Swapping side chains on a nanobody against bis(5'-nucleosyl)-tetraphosphatase

The surface this nanobody covers is built from two helices and the loop between them, with exposed hydrophobic side chains among polar and charged ones. It belongs to the symmetrical bis(5'-nucleosyl)-tetraphosphatase of Eubacteriales, possibly represented here by a single domain. Every structure and binding outcome below is computed from models of the complex, not measured.

Target: MDERYLEIQTLLKKNLKKERYEHTLGVMYTAASLAMCHSANLHQAMLAGLLHDCGKYGTSKEQIERCKEKEISLTDAERMMPSLVHAKLGAYLAEYEYGIADDEILSAIRFHTTGRPEMTLLEKIIYIADYIEPGRREIPGLSAIRAAAFHNIDRAVALSAKGTIEYLNTAGKPIDAMTIETYAYYKKEETK

Starting nanobody: EVQLVESGGGLVQAGGSLRLSCAASGSISSLDLMRWYRQAPGKQRELVASILLEDLTIYVDSVKGRFTISRDNAENTLYLQMNSLKPEDTAVYYCWDQRVSRDNRIYWGQGTQVTVSS

Modelled complex:
Amino acid sequence: MDERYLEIQTLLKKNLKKERYEHTLGVMYTAASLAMCHSANLHQAMLAGLLHDCGKYGTSKEQIERCKEKEISLTDAERMMPSLVHAKLGAYLAEYEYGIADDEILSAIRFHTTGRPEMTLLEKIIYIADYIEPGRREIPGLSAIRAAAFHNIDRAVALSAKGTIEYLNTAGKPIDAMTIETYAYYKKEETK
Amino acid sequence: EVQLVESGGGLVQAGGSLRLSCAASGSISSLDLMRWYRQAPGKQRELVASILLEDLTIYVDSVKGRFTISRDNAENTLYLQMNSLKPEDTAVYYCWDQRVSRDNRIYWGQGTQVTVSS
Repeated sequence: MDERYLEIQTLLKKNLKKERYEHTLGVMYTAASLAMCHSANLHQAMLAGLLHDCGKYGTSKEQIERCKEKEISLTDAERMMPSLVHAKLGAYLAEYEYGIADDEILSAIRFHTTGRPEMTLLEKIIYIADYIEPGRREIPGLSAIRAAAFHNIDRAVALSAKGTIEYLNTAGKPIDAMTIETYAYYKKEETK
Repeated sequence: EVQLVESGGGLVQAGGSLRLSCAASGSISSLDLMRWYRQAPGKQRELVASILLEDLTIYVDSVKGRFTISRDNAENTLYLQMNSLKPEDTAVYYCWDQRVSRDNRIYWGQGTQVTVSS
């Protein structure tokens, strides 16, 4: 393992709660497996997976305050969506505190919670790895999404976005615009 | 500046049917998330049904098979068809709209009373 990964892991272990750190390792290796399966850049996938939640420590209010301290602009919609806040903060921290210069990695971190229309392969891999990593609790449809991830990643994206929407609907929560746009874009892949 | 106006509520005997309508100002899009909520006396407002896109519908378990959410985007109207009504369905029913296609803001209607007598 590259010495850079060990340094990043050490910093993340200090900043993240134990369960979040274990999830992060699960995402890194799941992303690596997806990259090997889909012929994506293995280093990019491992690094994006390792850093995807680097902004997710403290409460949502504390994360918003960190955005203020770092002069990261948040829209009113972003302030109301914790998943948007930590992803935006995470991309900033990956660039300026963890020294990531690769815009593809930063974009995969930025959109890992919502996806977006026309994702790159790396963005799809991180989006999916976050959803399916082995430490996730059993939820309806998870087995089908895991199988799709290694066979048809666009279908896995559609199923994951749908699952997120169904969960938020059942919880009676609003749903961020980008998650809806992600599902609308990938919906045609659901039946393949 | 979205306004939602519910109609179609009323008094009905158990086993009966009602169709609620929610007229929305401005054009609605398949990307807009629309829902029905209800609030029974002395209880908190609860989700009843949601619709997104052409065919993604979700219902709370207590109304599955009895209620159908639909919308007509050309008429800017959300519907709730309520069949096999029970006294426990008695509530004020609220239209809810997250205008994803516009400002992504949440709008509520004023509510329409549904009363189901035994």

Numbering runs sequentially along each chain, without an antibody scheme. The binder's CDR2 lies against both helices, CDR1 reaches target Asn169, Ile175 and Ile180, and CDR3 rests on target Pro174 and Ala177. Each variant is compared with the working design, the best so far.

What happens with I58L+S101Y, in CDR2 and CDR3? Prediction: the variant binds worse. Binder Leu58 keeps target Asn169 but lets go of Glu166, while Tyr101 hydrogen-bonds to target Glu181, where serine had no steady partner. Either swap could be responsible, and neither is kept.

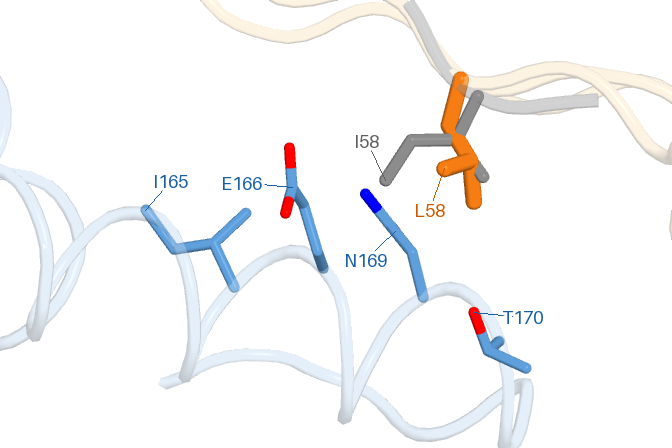
I58L, with the old side chain gray, the new one orange, and target Ile165, Glu166, Asn169 and Thr170 blue. Only one of the repeated predictions is pictured each time, with dashes for its possible hydrogen bonds; the text counts only contacts that most of the models share.

How does D32L+S101Y, in CDR1 and CDR3, fare? Prediction: affinity is about the same. Both binder positions lacked steady contacts. Now Leu32 lies against target Ile180, and Tyr101 meets Ala177 and hydrogen-bonds to Glu181. The added contacts bring no clear benefit, so the starting design stays.

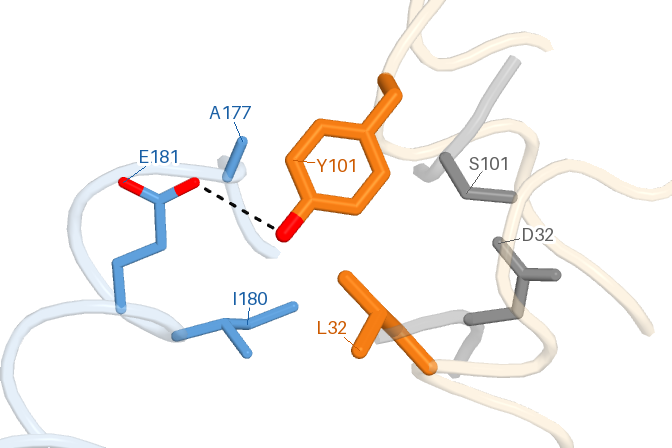
D32L+S101Y near target Ala177, Ile180 and Glu181, with the old binder laid onto the new pose.

What about N104G in CDR3? Prediction: binding is essentially unchanged. Binder Asn104 only grazes target Ala77, Ile175 and Ala177, so glycine probably has little to give up here. The swap is set aside.

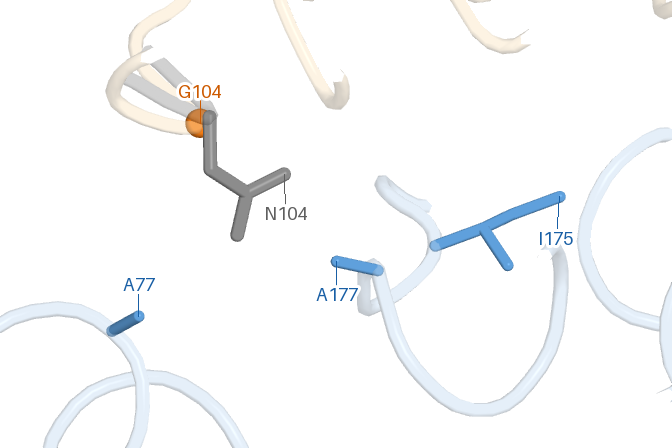
N104G beside target Ala77, Ile175 and Ala177.

What does L52I+R105G, in CDR2 and CDR3, do? Prediction: affinity is higher. Binder Ile52 sits against target Ile165 and Ile180 as leucine did, and position 105 has no steady contact either way. Binder Leu31 gains target Glu181 and Leu53 gains Ile180, while Leu56 and Ile106 lose contacts. Branching nearer the backbone may suit this hydrophobic patch, or glycine may relax CDR3. Both swaps enter the working design.

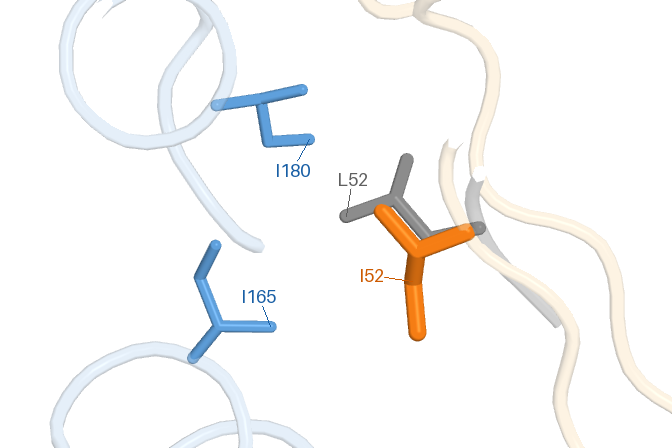
L52I with target Ile165 and Ile180.

How does L33I in CDR1 compare? Prediction: it binds about equally well. Binder Ile33 keeps target Ile175 and adds Ile180, but binder Arg35 stops packing against target Gly172. Either isomer seems acceptable, and leucine stays.

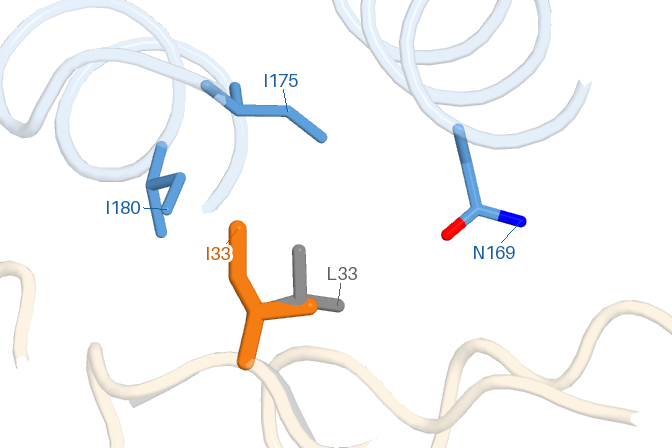
L33I near target Asn169, Ile175 and Ile180.

What follows from V100A in CDR3? Prediction: the variant binds better. Binder Val100 rested on target Ala177 and Ile180, whereas alanine only brushes Ala177. Further along CDR3, Asp103 now hydrogen-bonds to target Thr75, and Asn104 to target Asp176. The smaller side chain plausibly lets the loop settle where these polar groups can pair. Ala100 is carried forward.

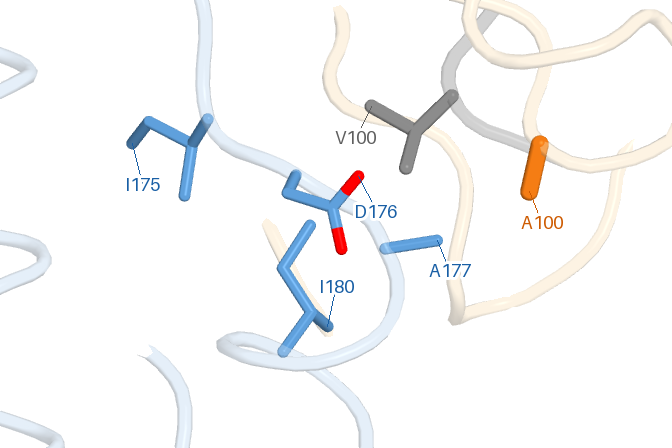
V100A beside target Ile175, Asp176, Ala177 and Ile180.

What is the effect of L56I in CDR2? Prediction: affinity is lower. Binder Leu56 lightly touches target Lys162, Ile165, Glu166 and Tyr183, while isoleucine settles more firmly on Ile165 and Tyr183. These contacts do not explain the decline. Leucine is retained.

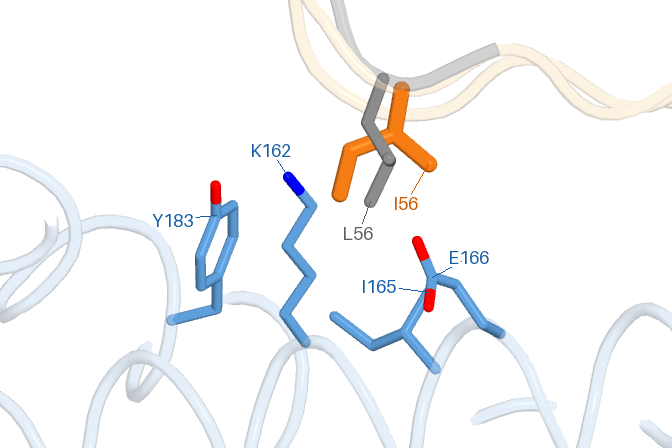
L56I among target Lys162, Ile165, Glu166 and Tyr183.

How does R35F+I52F, in CDR1 and CDR2, perform? Prediction: it binds far worse, and the model cannot place it reliably. Binder Arg35 had hydrogen-bonded to target Asn169 and the backbone of Gly172 and Lys173, which phenylalanine's side chain cannot do. A ring at 52 may also crowd target Ile180, where isoleucine fitted. The two effects cannot be separated, and both swaps are dropped.

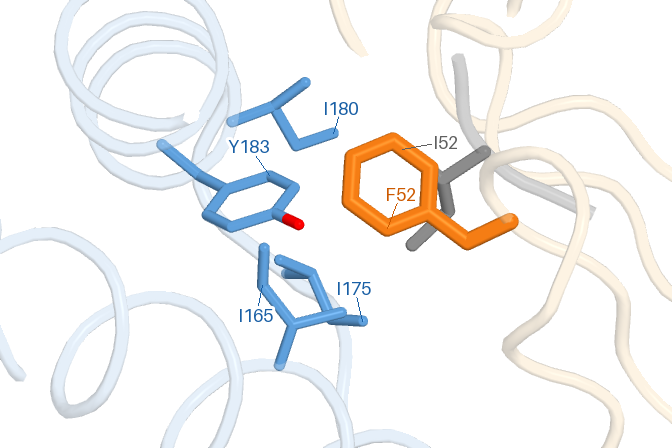
I52F with target Ile165, Ile175, Ile180 and Tyr183.

What comes of S30R+L31Y, both in CDR1? Prediction: affinity rises. Binder Ser30 skimmed target Ile180, and arginine skims Ala184 instead. Tyr31 covers target Ile180 and Glu181 as leucine did, and binder Leu56 now leans on target Lys162. A broad ring with a polar tip may suit this partly greasy, partly charged spot, though neither swap is tested alone. Both join the working design.

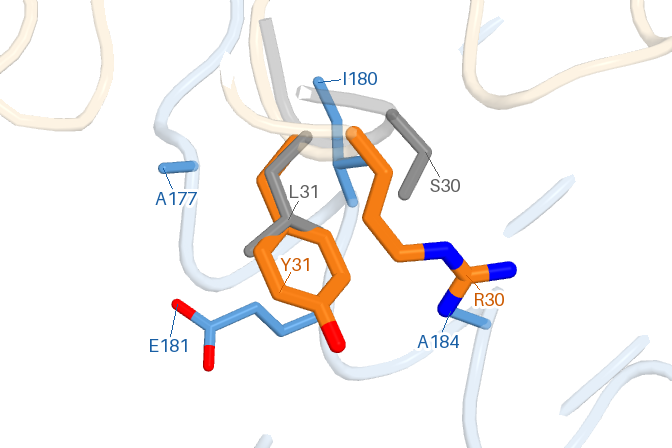
S30R+L31Y near target Ala177, Ile180, Glu181 and Ala184.

Where does S101Y+I106D, both in CDR3, lead? Prediction: binding weakens. Binder Tyr101 reaches target Met80 and Pro174, while Asp106 loses isoleucine's faint touch on Pro174. The CDR3 hydrogen bonds to target Thr75 and Asp176 disappear, and binder Arg30 comes near the likewise positive target Lys187. A shifted pose may be the cost, and the pair is rejected.

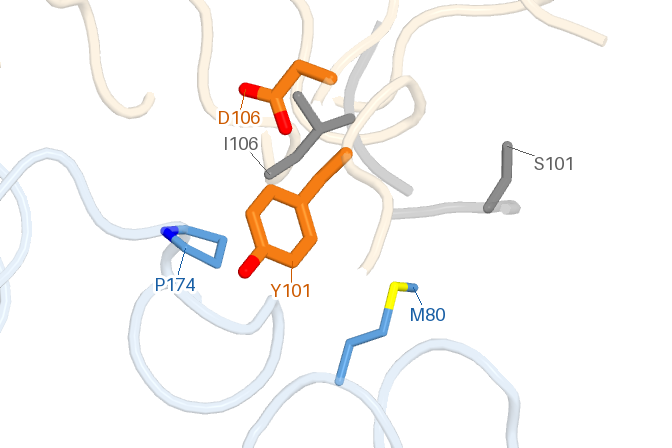
S101Y+I106D near target Met80 and Pro174, with the old binder laid onto the new pose.

What about L56G+A100V, in CDR2 and CDR3? Prediction: affinity is far lower, with no dependable pose. Glycine removes the binder side chain that lay against target Lys162, and valine restores the earlier bulk beside target Ala177. Both could contribute, and neither is adopted.

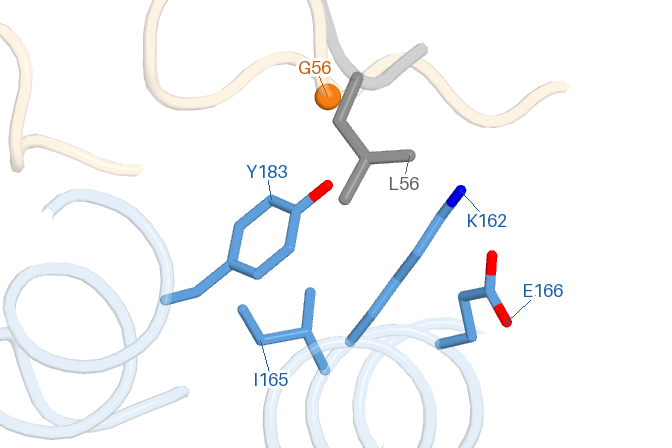
L56G near target Lys162, Ile165, Glu166 and Tyr183, with the variant laid onto the earlier design's pose.

What does I58L do by itself? Prediction: binding hardly changes. Binder Leu58 rests on target Glu166 and Asn169 just as isoleucine does, suggesting that either shape serves. Isoleucine stays.

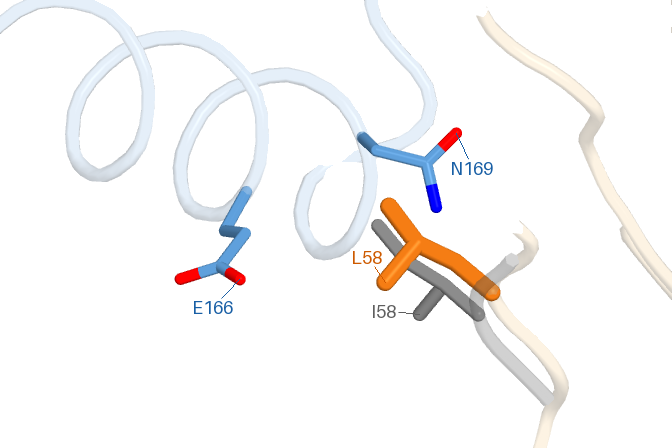
I58L with target Glu166 and Asn169.

And I58L+A100F? Prediction: this variant binds worse. Binder Leu58 keeps the same partners, while Phe100 presses against target Ala177 and Glu181. CDR3 loses its hydrogen bonds to target Thr75, Asp176 and the Ala177 backbone. Since I58L alone was neutral, the ring is the likelier cause. The working design stands.

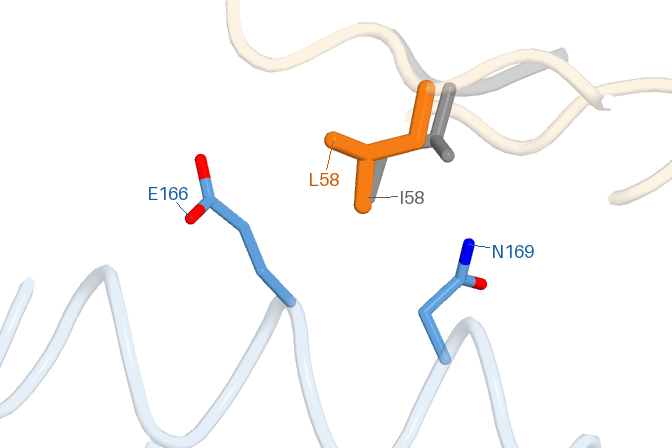
I58L from this pair, beside target Glu166 and Asn169.

How does D32L+S101Y fare on the current working design? Prediction: affinity falls. Binder Leu32 gains target Ala177 and Ile180, and Tyr101 also meets Ala177. However, binder Tyr31 leaves target Ile180 and Glu181, and Asp103 loses its bond to Thr75. The once neutral pair now seems to displace contacts acquired since, and it is not kept.

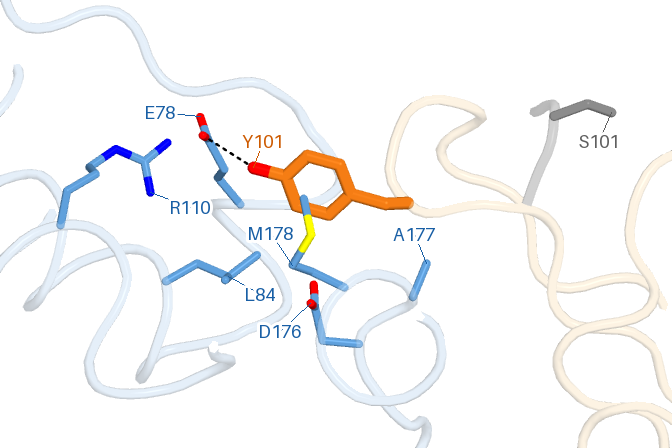
S101Y near target Asp176, Ala177 and Met178, with the old binder laid onto the new pose.

What does A100F do alone? Prediction: it binds far worse. The ring again lies on target Ala177 and Glu181. Binder Arg35 loses its hydrogen bond to the target Gly172 backbone, Asp103 its bond to Thr75, and Asn104 its contact with Met81. Bulk here probably props the binder away from these partners, though why the penalty is milder alongside I58L is unclear. Alanine remains.

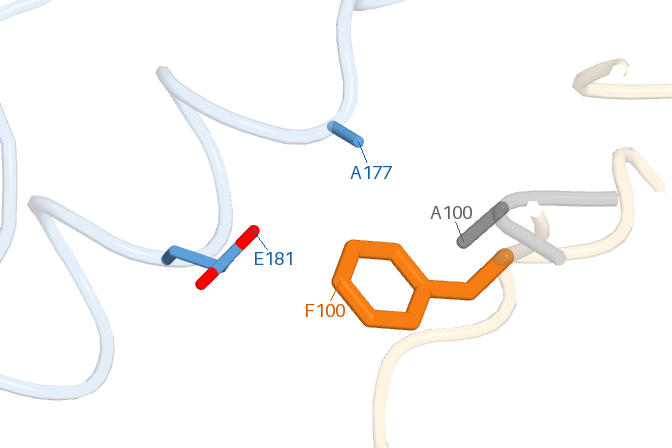
A100F with target Ala177 and Glu181.

What results from Y31K+I52V, in CDR1 and CDR2? Prediction: affinity is lower. Binder Lys31 forms a salt bridge with target Glu181 but gives up Ile180, and the shorter Val52 keeps Ile180 but loses Ile165. An exposed charge pair may not repay the lost hydrophobic cover. Neither swap is taken.

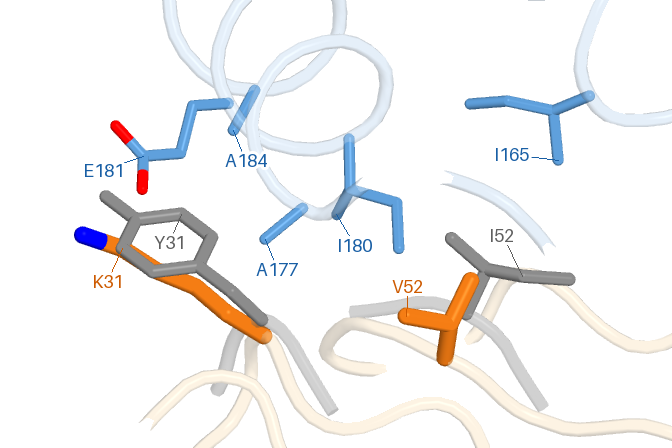
Y31K+I52V near target Ile165, Ile180 and Glu181.

The best design overall carries S30R+L31Y+L52I+V100A+R105G. It is predicted to bind far better than the starting nanobody, with a confidently modelled interface.

Final nanobody: EVQLVESGGGLVQAGGSLRLSCAASGSISRYDLMRWYRQAPGKQRELVASIILEDLTIYVDSVKGRFTISRDNAENTLYLQMNSLKPEDTAVYYCWDQRASRDNGIYWGQGTQVTVSS

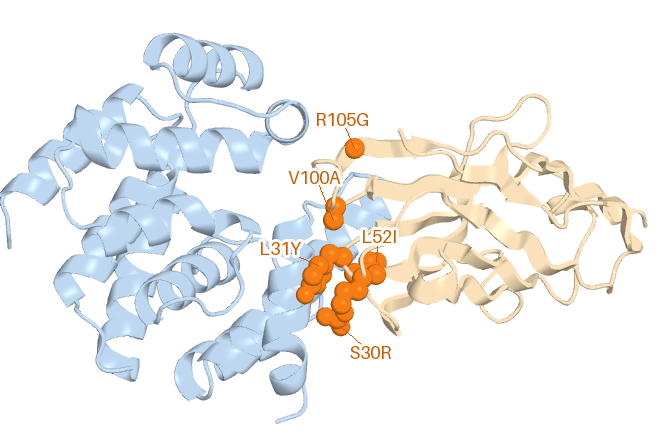
The final complex, with the target pale blue, the binder pale orange and side chains that differ from the start as orange spheres.

For this target, the predictions favor hydrophobic cover over its Ile165, Ile175, Ile180 and Tyr183, supplied by binder Tyr31, Leu33, Ile52 and Leu53. Leucine is preferred at binder position 56, while 33 and 58 accept leucine or isoleucine. Around this patch, the best model uses polar partners: binder Arg35 and Ser50 for target Asn169, Arg35 and Gln98 for the loop backbone, and Asp55 for target Lys187.

The clearest preference is for a small side chain at binder position 100, which appears to let Asp103 and Asn104 reach target Thr75 and Asp176. The predictions argue against bulk there, against paired phenylalanines at 35 and 52, and against trading hydrophobic cover for a salt bridge. No variant with Tyr101 improves predicted binding, and added contacts tend to disappoint when they displace existing ones.